The surface that this nanobody covers on its target, a short-chain dehydrogenase from Alphaproteobacteria, is made mostly of loops, bordered by helices. Two loops containing glycine offer exposed backbone for hydrogen bonds, with aromatic, methionine and charged side chains nearby. All structures and outcomes here are model predictions, and experiments might show different effects on binding.

Target sequence: MSDKTAIIIGASRGLGLGYAKELAGRGYKVIATERSESGDLHQAAETTGSQIEIVKCDVTGADSVAAIRDKCADGSIDLLVVNAGVYGGRKQGLTDLAHGNVADILHTNATAPIQCALTLLPLLKRGGTIAMMSSKMGSIDDSSGGMNLYRISKVAQNMLARSLFENHAKDRGVGVISLHPGWVQTDMGGPDAPLDVDTSVTGMVDVLEAEREPRHVFLNYDGSSVPW

Starting nanobody: EVQLLESGGGEVQPGGSLRLSCAASGFTIDEVIVSWYRQAPGKQREWVSEIDELGRTDYAESVKGRFTISRDNAKNTLYLQMSSLRAEDTAVYYCAKENFYGDGIPTFHWGQGTLVTVKP

Folding the sequences together gives this model.
Amino acid sequence: MSDKTAIIIGASRGLGLGYAKELAGRGYKVIATERSESGDLHQAAETTGSQIEIVKCDVTGADSVAAIRDKCADGSIDLLVVNAGVYGGRKQGLTDLAHGNVADILHTNATAPIQCALTLLPLLKRGGTIAMMSSKMGSIDDSSGGMNLYRISKVAQNMLARSLFENHAKDRGVGVISLHPGWVQTDMGGPDAPLDVDTSVTGMVDVLEAEREPRHVFLNYDGSSVPW
Amino acid sequence: EVQLLESGGGEVQPGGSLRLSCAASGFTIDEVIVSWYRQAPGKQREWVSEIDELGRTDYAESVKGRFTISRDNAKNTLYLQMSSLRAEDTAVYYCAKENFYGDGIPTFHWGQGTLVTVKP
């Protein structure tokens, strides 16, 4: 089988771990990162006969991301998934927006993930895809308000993803997808969320494999459009 | 399966100190918001303190300067160091994990609680 290669940033658990397993099951060579050691990720790597290679990486650490850059030749990967984000604390009302909290959340959820994608962009094949894990909560058109730090961080990620596409990825023939995984039974979502990880990830990988033209779009896990 | 197990409660004199622990399993403690709540007899459960994914802490006004929340990520354990305890701090203390999806009100996983009694 002609092996495709994927890099998954943030693969310790939840959606990232799901991506690593699903892509390996589809025959991809997978480079999967963990910030700290994940037993589940290491078990997945053992089960797949070395199809998953594990690398330590903090997406906010420039040296960590640069070290991943050195593991692959330029133009050698088909898919980059950047799966990083935090909820950002309980106090997110308009009267609660503290100066320091805003900076930390924007960096963690927006600027650091985009800088990671920019650093790794040369590894992408022409026709390859970058998936930025976004959220429907980053949609201005579809917003009910609230969760203001988390929402603005995902809006900012979407805006920066547009800049990444227009100014860097487009001329390389690389697409950028802002992708909402649905409401998923991860640590963040909890057991009462409507989707399991396997359903969300299967859908998202189908979407990413179907995206053949370099463009920047905002999509649900099921392929439907999310309004900006 | 999410589980939260509190310990460290007990009786203490006014002005005294206690350290509560909450051993967590089924999730990674530094990837979610974890918090302490308390419920005094005949009262509603009230928020006491939280620590977020970035390690930032916050406190209810009634406990600021006296209580310190912390975590040990290697042990997957949340702590509440309580000092300068007062009679009004008497309550069952609960460790909590917030679940967040959609735009709705968050749901919670709760521990069983640990009783703190500050003698009159």

Numbering is sequential along each chain, without an antibody scheme. At the start, CDR1 meets target Arg13 and Asp187, while CDR2 lies against the target's Val86–Lys91 loop and the helix carrying Asn101 and Asp104. CDR3 covers the target's Trp183–Pro194 loop and reaches its Ser144 and Arg151. Each mutant is compared with the parent sequence, the best design up to that point.

## Mutant 1: E53P

The calculation disfavors E53P in CDR2, and the parent sequence stays. Binder Glu53 rests against target Val86 and Tyr87 and hydrogen-bonds to the backbone of Tyr87 and Gly88. The mutant cannot be placed reliably. Proline lacks a polar side chain and restricts the backbone, either of which could be responsible.

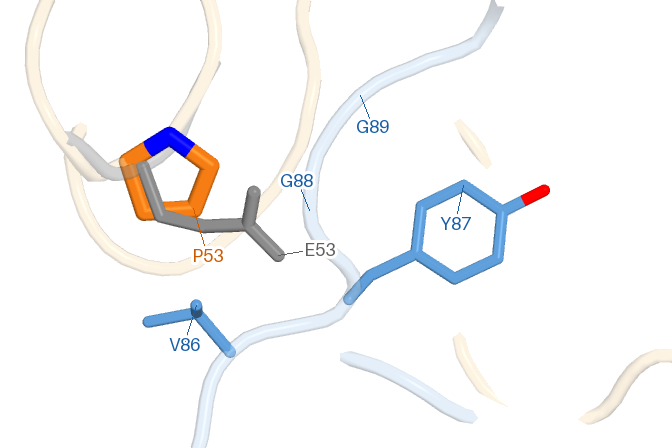
E53P overlaid on the parent's pose near target Val86 to Gly89, with the old side chain gray, the new one orange and target residues blue. These views use one predicted model apiece and draw its polar contacts as dashes; a bond that most other predictions lack is treated as absent in the text.

## Mutant 2: R56Y

With R56Y in CDR2, the modelled interface improves, and the substitution is kept. Arginine formed a salt bridge with target Asp104 and hydrogen bonds with Gly88 and Asn101. Tyrosine lies along target Gly100, Asn101 and Asp104, hydrogen-bonding to the last. Binder Asp52 also gains a bond to target Asn101, and binder Leu54 reaches target Ile105. A polar ring seems to suit this helix better than a long, flexible cation.

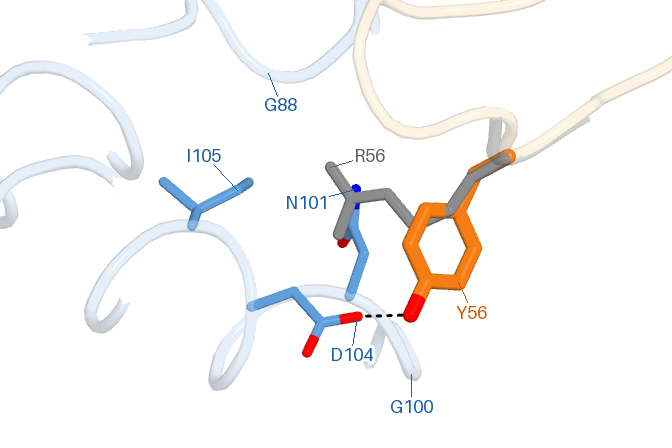
R56Y beside target Gly100, Asn101 and Asp104.

## Mutant 3: I33V/D52N

I33V/D52N, spanning CDR1 and CDR2, is favored by the calculation and becomes the parent sequence. Binder Val33 keeps isoleucine's contact with target Gly89 and adds Tyr87. Binder Asn52 retains the bond to target Asn101 and adds one to the Gly88 backbone, plausibly because an amide can donate hydrogen bonds where a carboxylate cannot. Binder Phe27 loses its packing against target Asp187, and binder Glu50 its salt bridge to target Arg90. Neither substitution can be credited alone.

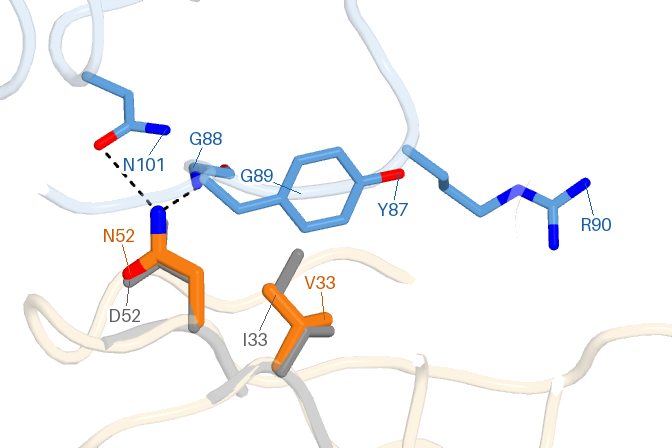
I33V/D52N with target Tyr87, Gly88, Gly89 and Asn101.

## Mutant 4: I105Q/P106V

The calculation favors I105Q/P106V in CDR3, so both are carried forward. Binder position 105 has no lasting target contact before or after. Binder Val106 grazes target Tyr87, as proline did, and now Met147 too. Binder Glu50 and Glu53 each lose an interaction, so the contacts do not explain the gain.

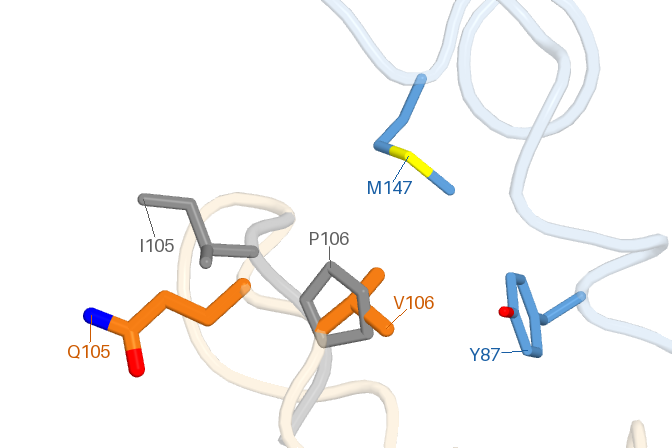
I105Q/P106V with target Tyr87 and Met147.

## Mutant 5: D58A/G104Y

The modelled interface deteriorates with D58A/G104Y, and the pair is dropped. In CDR2, Ala58 touches target Lys91 but cannot keep aspartate's salt bridge. In CDR3, glycine brushed target Met137 and Met147, whereas Tyr104 finds no steady partner. Neighboring binder Asp103 loses its bonds to target Ser144 and Arg151. Lost charge pairing at either site could explain the result.

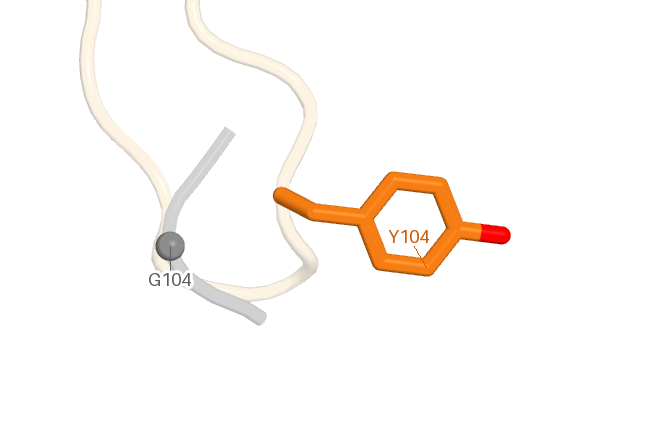
G104Y, with the parent overlaid on the mutant's pose and no target residue near enough to draw.

## Mutant 6: F27H/Y56H

F27H/Y56H leaves the modelled interface about level, and the parent sequence stands. In CDR1, His27 hydrogen-bonds to target Asp187, which phenylalanine only skimmed. In CDR2, His56 bonds to target Asn101 and Asp104 but covers less of the helix than tyrosine. The substitutions may each be neutral, or they may cancel.

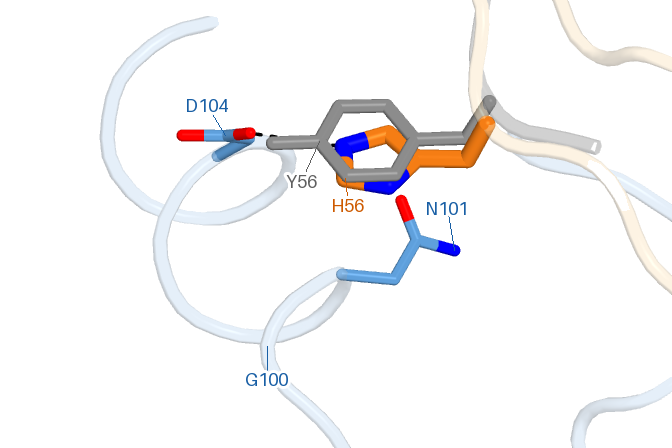
Y56H against target Gly100, Asn101 and Asp104.

## Mutant 7: E98A/G102D

E98A/G102D in CDR3 is disfavored by the calculation and set aside. Binder Ala98 gives up glutamate's hydrogen bond to target Tyr87. Binder Asp102 presses against target Trp183, which glycine scarcely reached. Meanwhile binder Phe100 loses target Met137 and Tyr150, and binder Tyr101 loses target Ala193. Either substitution might be unseating these rings.

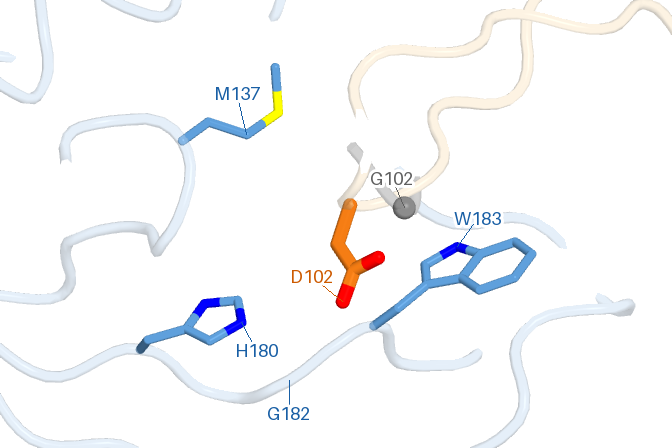
G102D near target Met137, His180 and Trp183.

## Mutant 8: G102I

With G102I alone, the modelled interface deteriorates, so glycine stays. Isoleucine contacts target Lys136, His180 and Trp183. However, binder Tyr101 leaves target Ala193 and Pro194, and binder Asp103 loses its bond to target Ser144. A side chain here appears to gain contacts at its neighbors' expense.

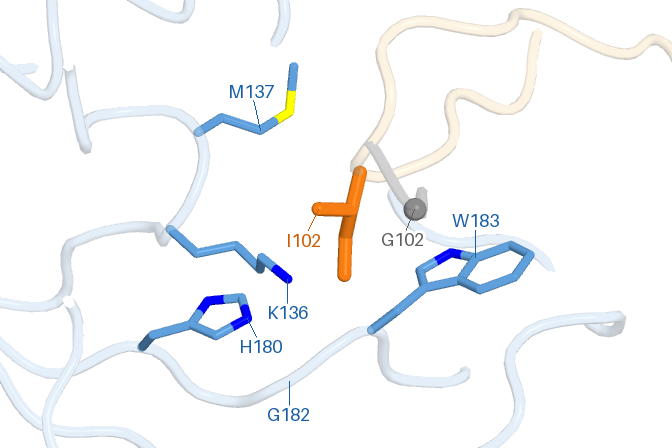
G102I among target Lys136, His180 and Trp183.

## Mutant 9: E50Y/E53W

The calculation strongly disfavors E50Y/E53W in CDR2, and neither is kept. In the parent sequence, Glu50 lightly touches target Gly88 to Arg90, and Glu53 bonds to the backbone of the same loop. No dependable pose emerges for the mutant. Large rings may crowd the loop, and losing the Glu53 bonds would also fit E53P.

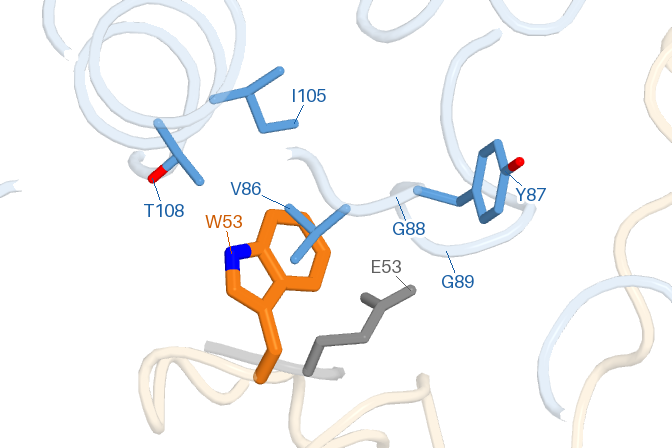
E53W with target Val86, Tyr87, Ile105 and Thr108.

## Mutant 10: E98S/V106F

E98S/V106F in CDR3 is disfavored by the calculation, leaving the parent sequence unchanged. The shorter serine loses the bond to target Tyr87, while phenylalanine merely brushes target Met147. Binder Tyr101 also loses target Trp183, and framework Trp47 loses target Lys91. As in mutant 7, the Glu98 bond may matter, but a second substitution clouds the inference.

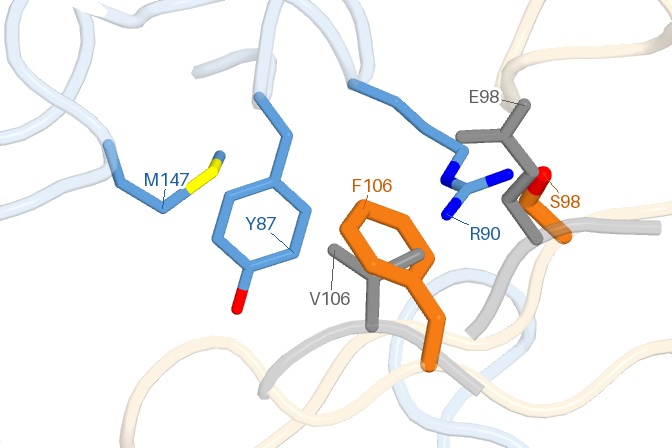
E98S/V106F near target Tyr87, Arg90 and Met147.

## Mutant 11: G102Q

G102Q makes the modelled interface deteriorate and is discarded. Glutamine hydrogen-bonds to target Ser135 and touches His180, yet binder Tyr101 and Asp103 lose the same contacts as with isoleucine. Since polar and nonpolar side chains behave alike, the likely difficulty is space or backbone shape.

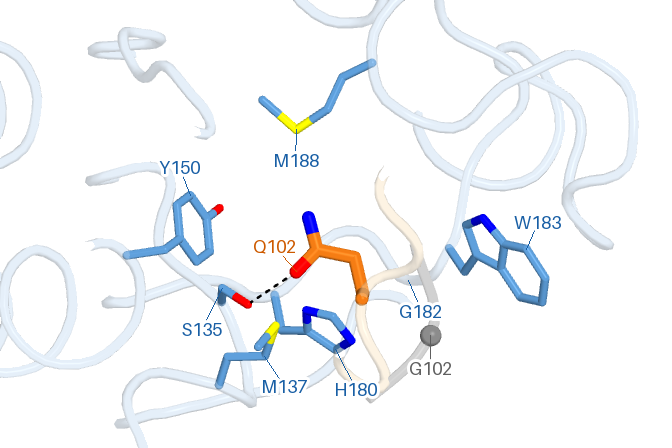
G102Q beside target Ser135, His180 and Trp183.

## Mutant 12: E31Q/N99Y

The modelled interface improves with E31Q/N99Y, which becomes the parent sequence. In CDR1, Gln31 replaces a salt bridge to target Arg13 with side-chain and backbone hydrogen bonds. In CDR3, asparagine touched only target Gly190, whereas Tyr99 spans Gly189, Gly190 and Pro191, the kind of surface a flat ring can cover closely. Binder Lys97 trades its bond to the target Asp187 backbone for a salt bridge with that residue. The share of each substitution is unknown.

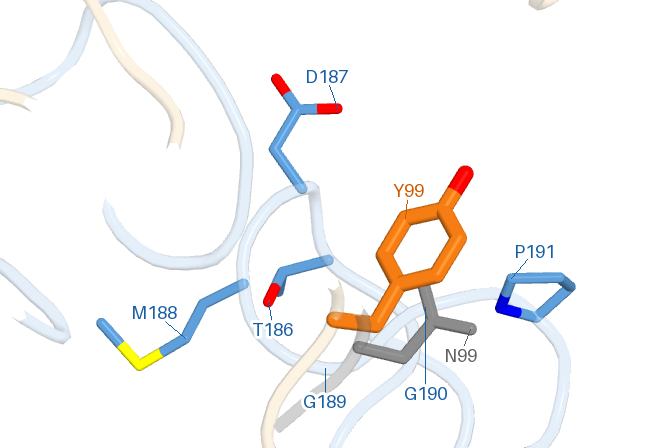
N99Y along the target loop from Thr186 to Pro191.

## Mutant 13: G102A

The calculation disfavors G102A, and glycine is retained. The added methyl contacts target Met137 and Trp183, while binder Tyr101 loses target Trp183 and Pro194. Even this small side chain seems to disturb the neighboring tyrosine, suggesting that CDR3 depends on glycine's size or backbone freedom here.

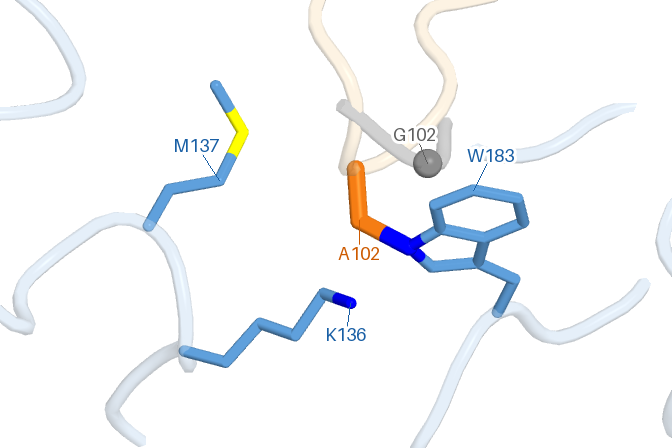
G102A with target Lys136, Met137 and Trp183.

## Mutant 14: V33L

With V33L in CDR1 the modelled interface deteriorates, so valine remains. Both side chains contact target Tyr87 and Gly89, which leaves the difference unexplained locally. Binder Tyr56 does lose a hydrogen bond to the target Gly100 backbone, so the larger leucine may shift how CDR2 sits.

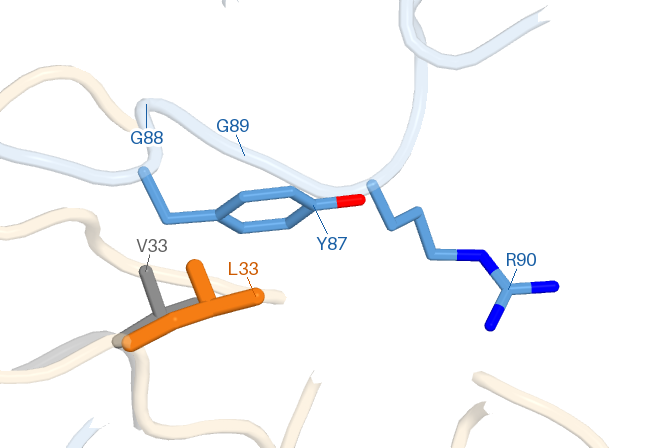
V33L beside target Tyr87 to Arg90.

## Mutant 15: L54D/Y99L

L54D/Y99L, in CDR2 and CDR3, is strongly disfavored by the calculation and dropped. Binder Leu54 sits against target Val86, Asp104 and Ile105, where aspartate would put a charge beside nonpolar groups and another acid. Leucine at binder position 99 removes the ring covering target Gly189 to Pro191. Either could be costly, but the mutant's placement is too uncertain to tell.

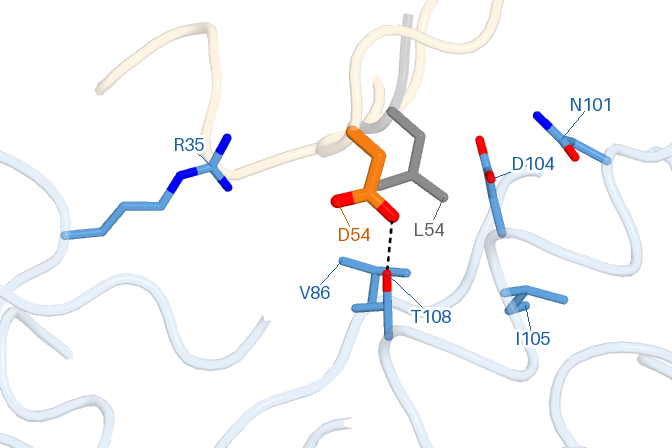
L54D among target Val86, Asp104 and Ile105.

## Mutant 16: N52E/F100Y

The calculation disfavors N52E/F100Y, and the parent sequence is kept. In CDR2, Glu52 still touches target Gly88 but loses the hydrogen bonds to it and Asn101. In CDR3, Tyr100 keeps target Tyr87 and the backbone bond to Met188, but no longer packs against Met137, Met147, Tyr150 or Met188. Its hydroxyl may fit poorly in this largely nonpolar pocket. Binder Val33 and Glu98 also lose target Tyr87, and the two substitutions cannot be separated.

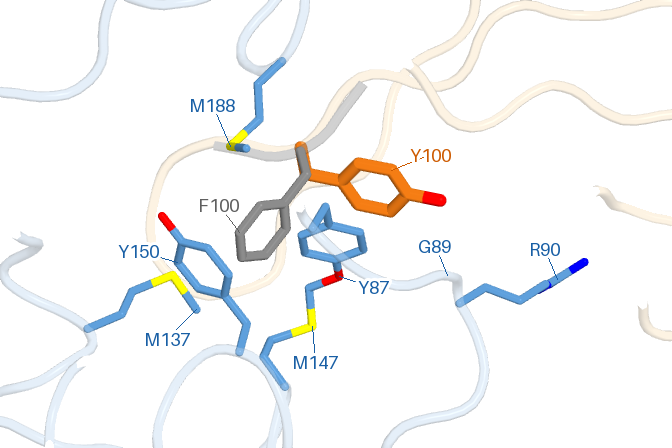
F100Y with target Tyr87, Met137, Met147, Tyr150 and Met188.

## The resulting design

The best design overall is mutant 12, carrying E31Q/I33V/D52N/R56Y/N99Y/I105Q/P106V. The calculation favors it strongly over the start and predicts its interface with confidence.

Final nanobody: EVQLLESGGGEVQPGGSLRLSCAASGFTIDQVVVSWYRQAPGKQREWVSEINELGYTDYAESVKGRFTISRDNAKNTLYLQMSSLRAEDTAVYYCAKEYFYGDGQVTFHWGQGTLVTVKP

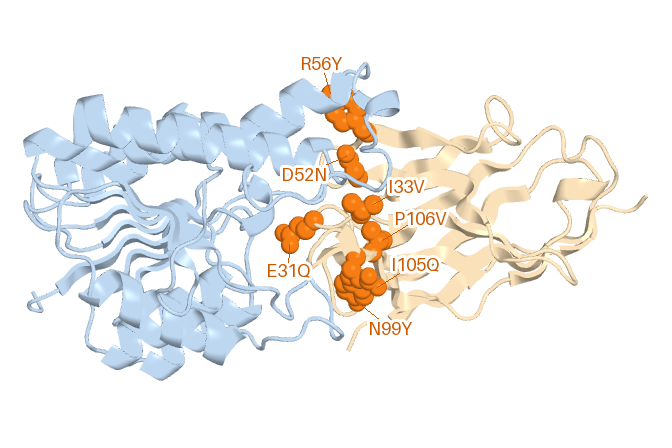
The whole final complex, with the target pale blue, the binder pale orange and side chains that differ from the start as orange spheres.

## What this target wants

Along the target's Val86–Lys91 loop, the predictions favor hydrogen-bonding side chains at binder Asn52, Glu53 and Glu98, with a compact Val33. Against the adjacent helix, they favor nonpolar Leu54 and a polar ring at binder position 56. In CDR3, aromatic residues carry the modelled interface: Tyr99 and Tyr101 cover the target's Trp183–Pro194 loop, and Phe100 fills the methionine-rich pocket. Binder Asp58, Lys97 and Asp103 supply opposite charges for target Lys91, Asp187 and Arg151, respectively. Many of these preferences rest on paired substitutions or on contacts alone.

The clearest thing to avoid is a side chain at binder position 102, where every replacement of glycine tried is disfavored. The predictions also disfavor proline at 53 and leucine at 33 and, most strongly, large rings at both 50 and 53, or an acid at 54 combined with loss of the ring at 99.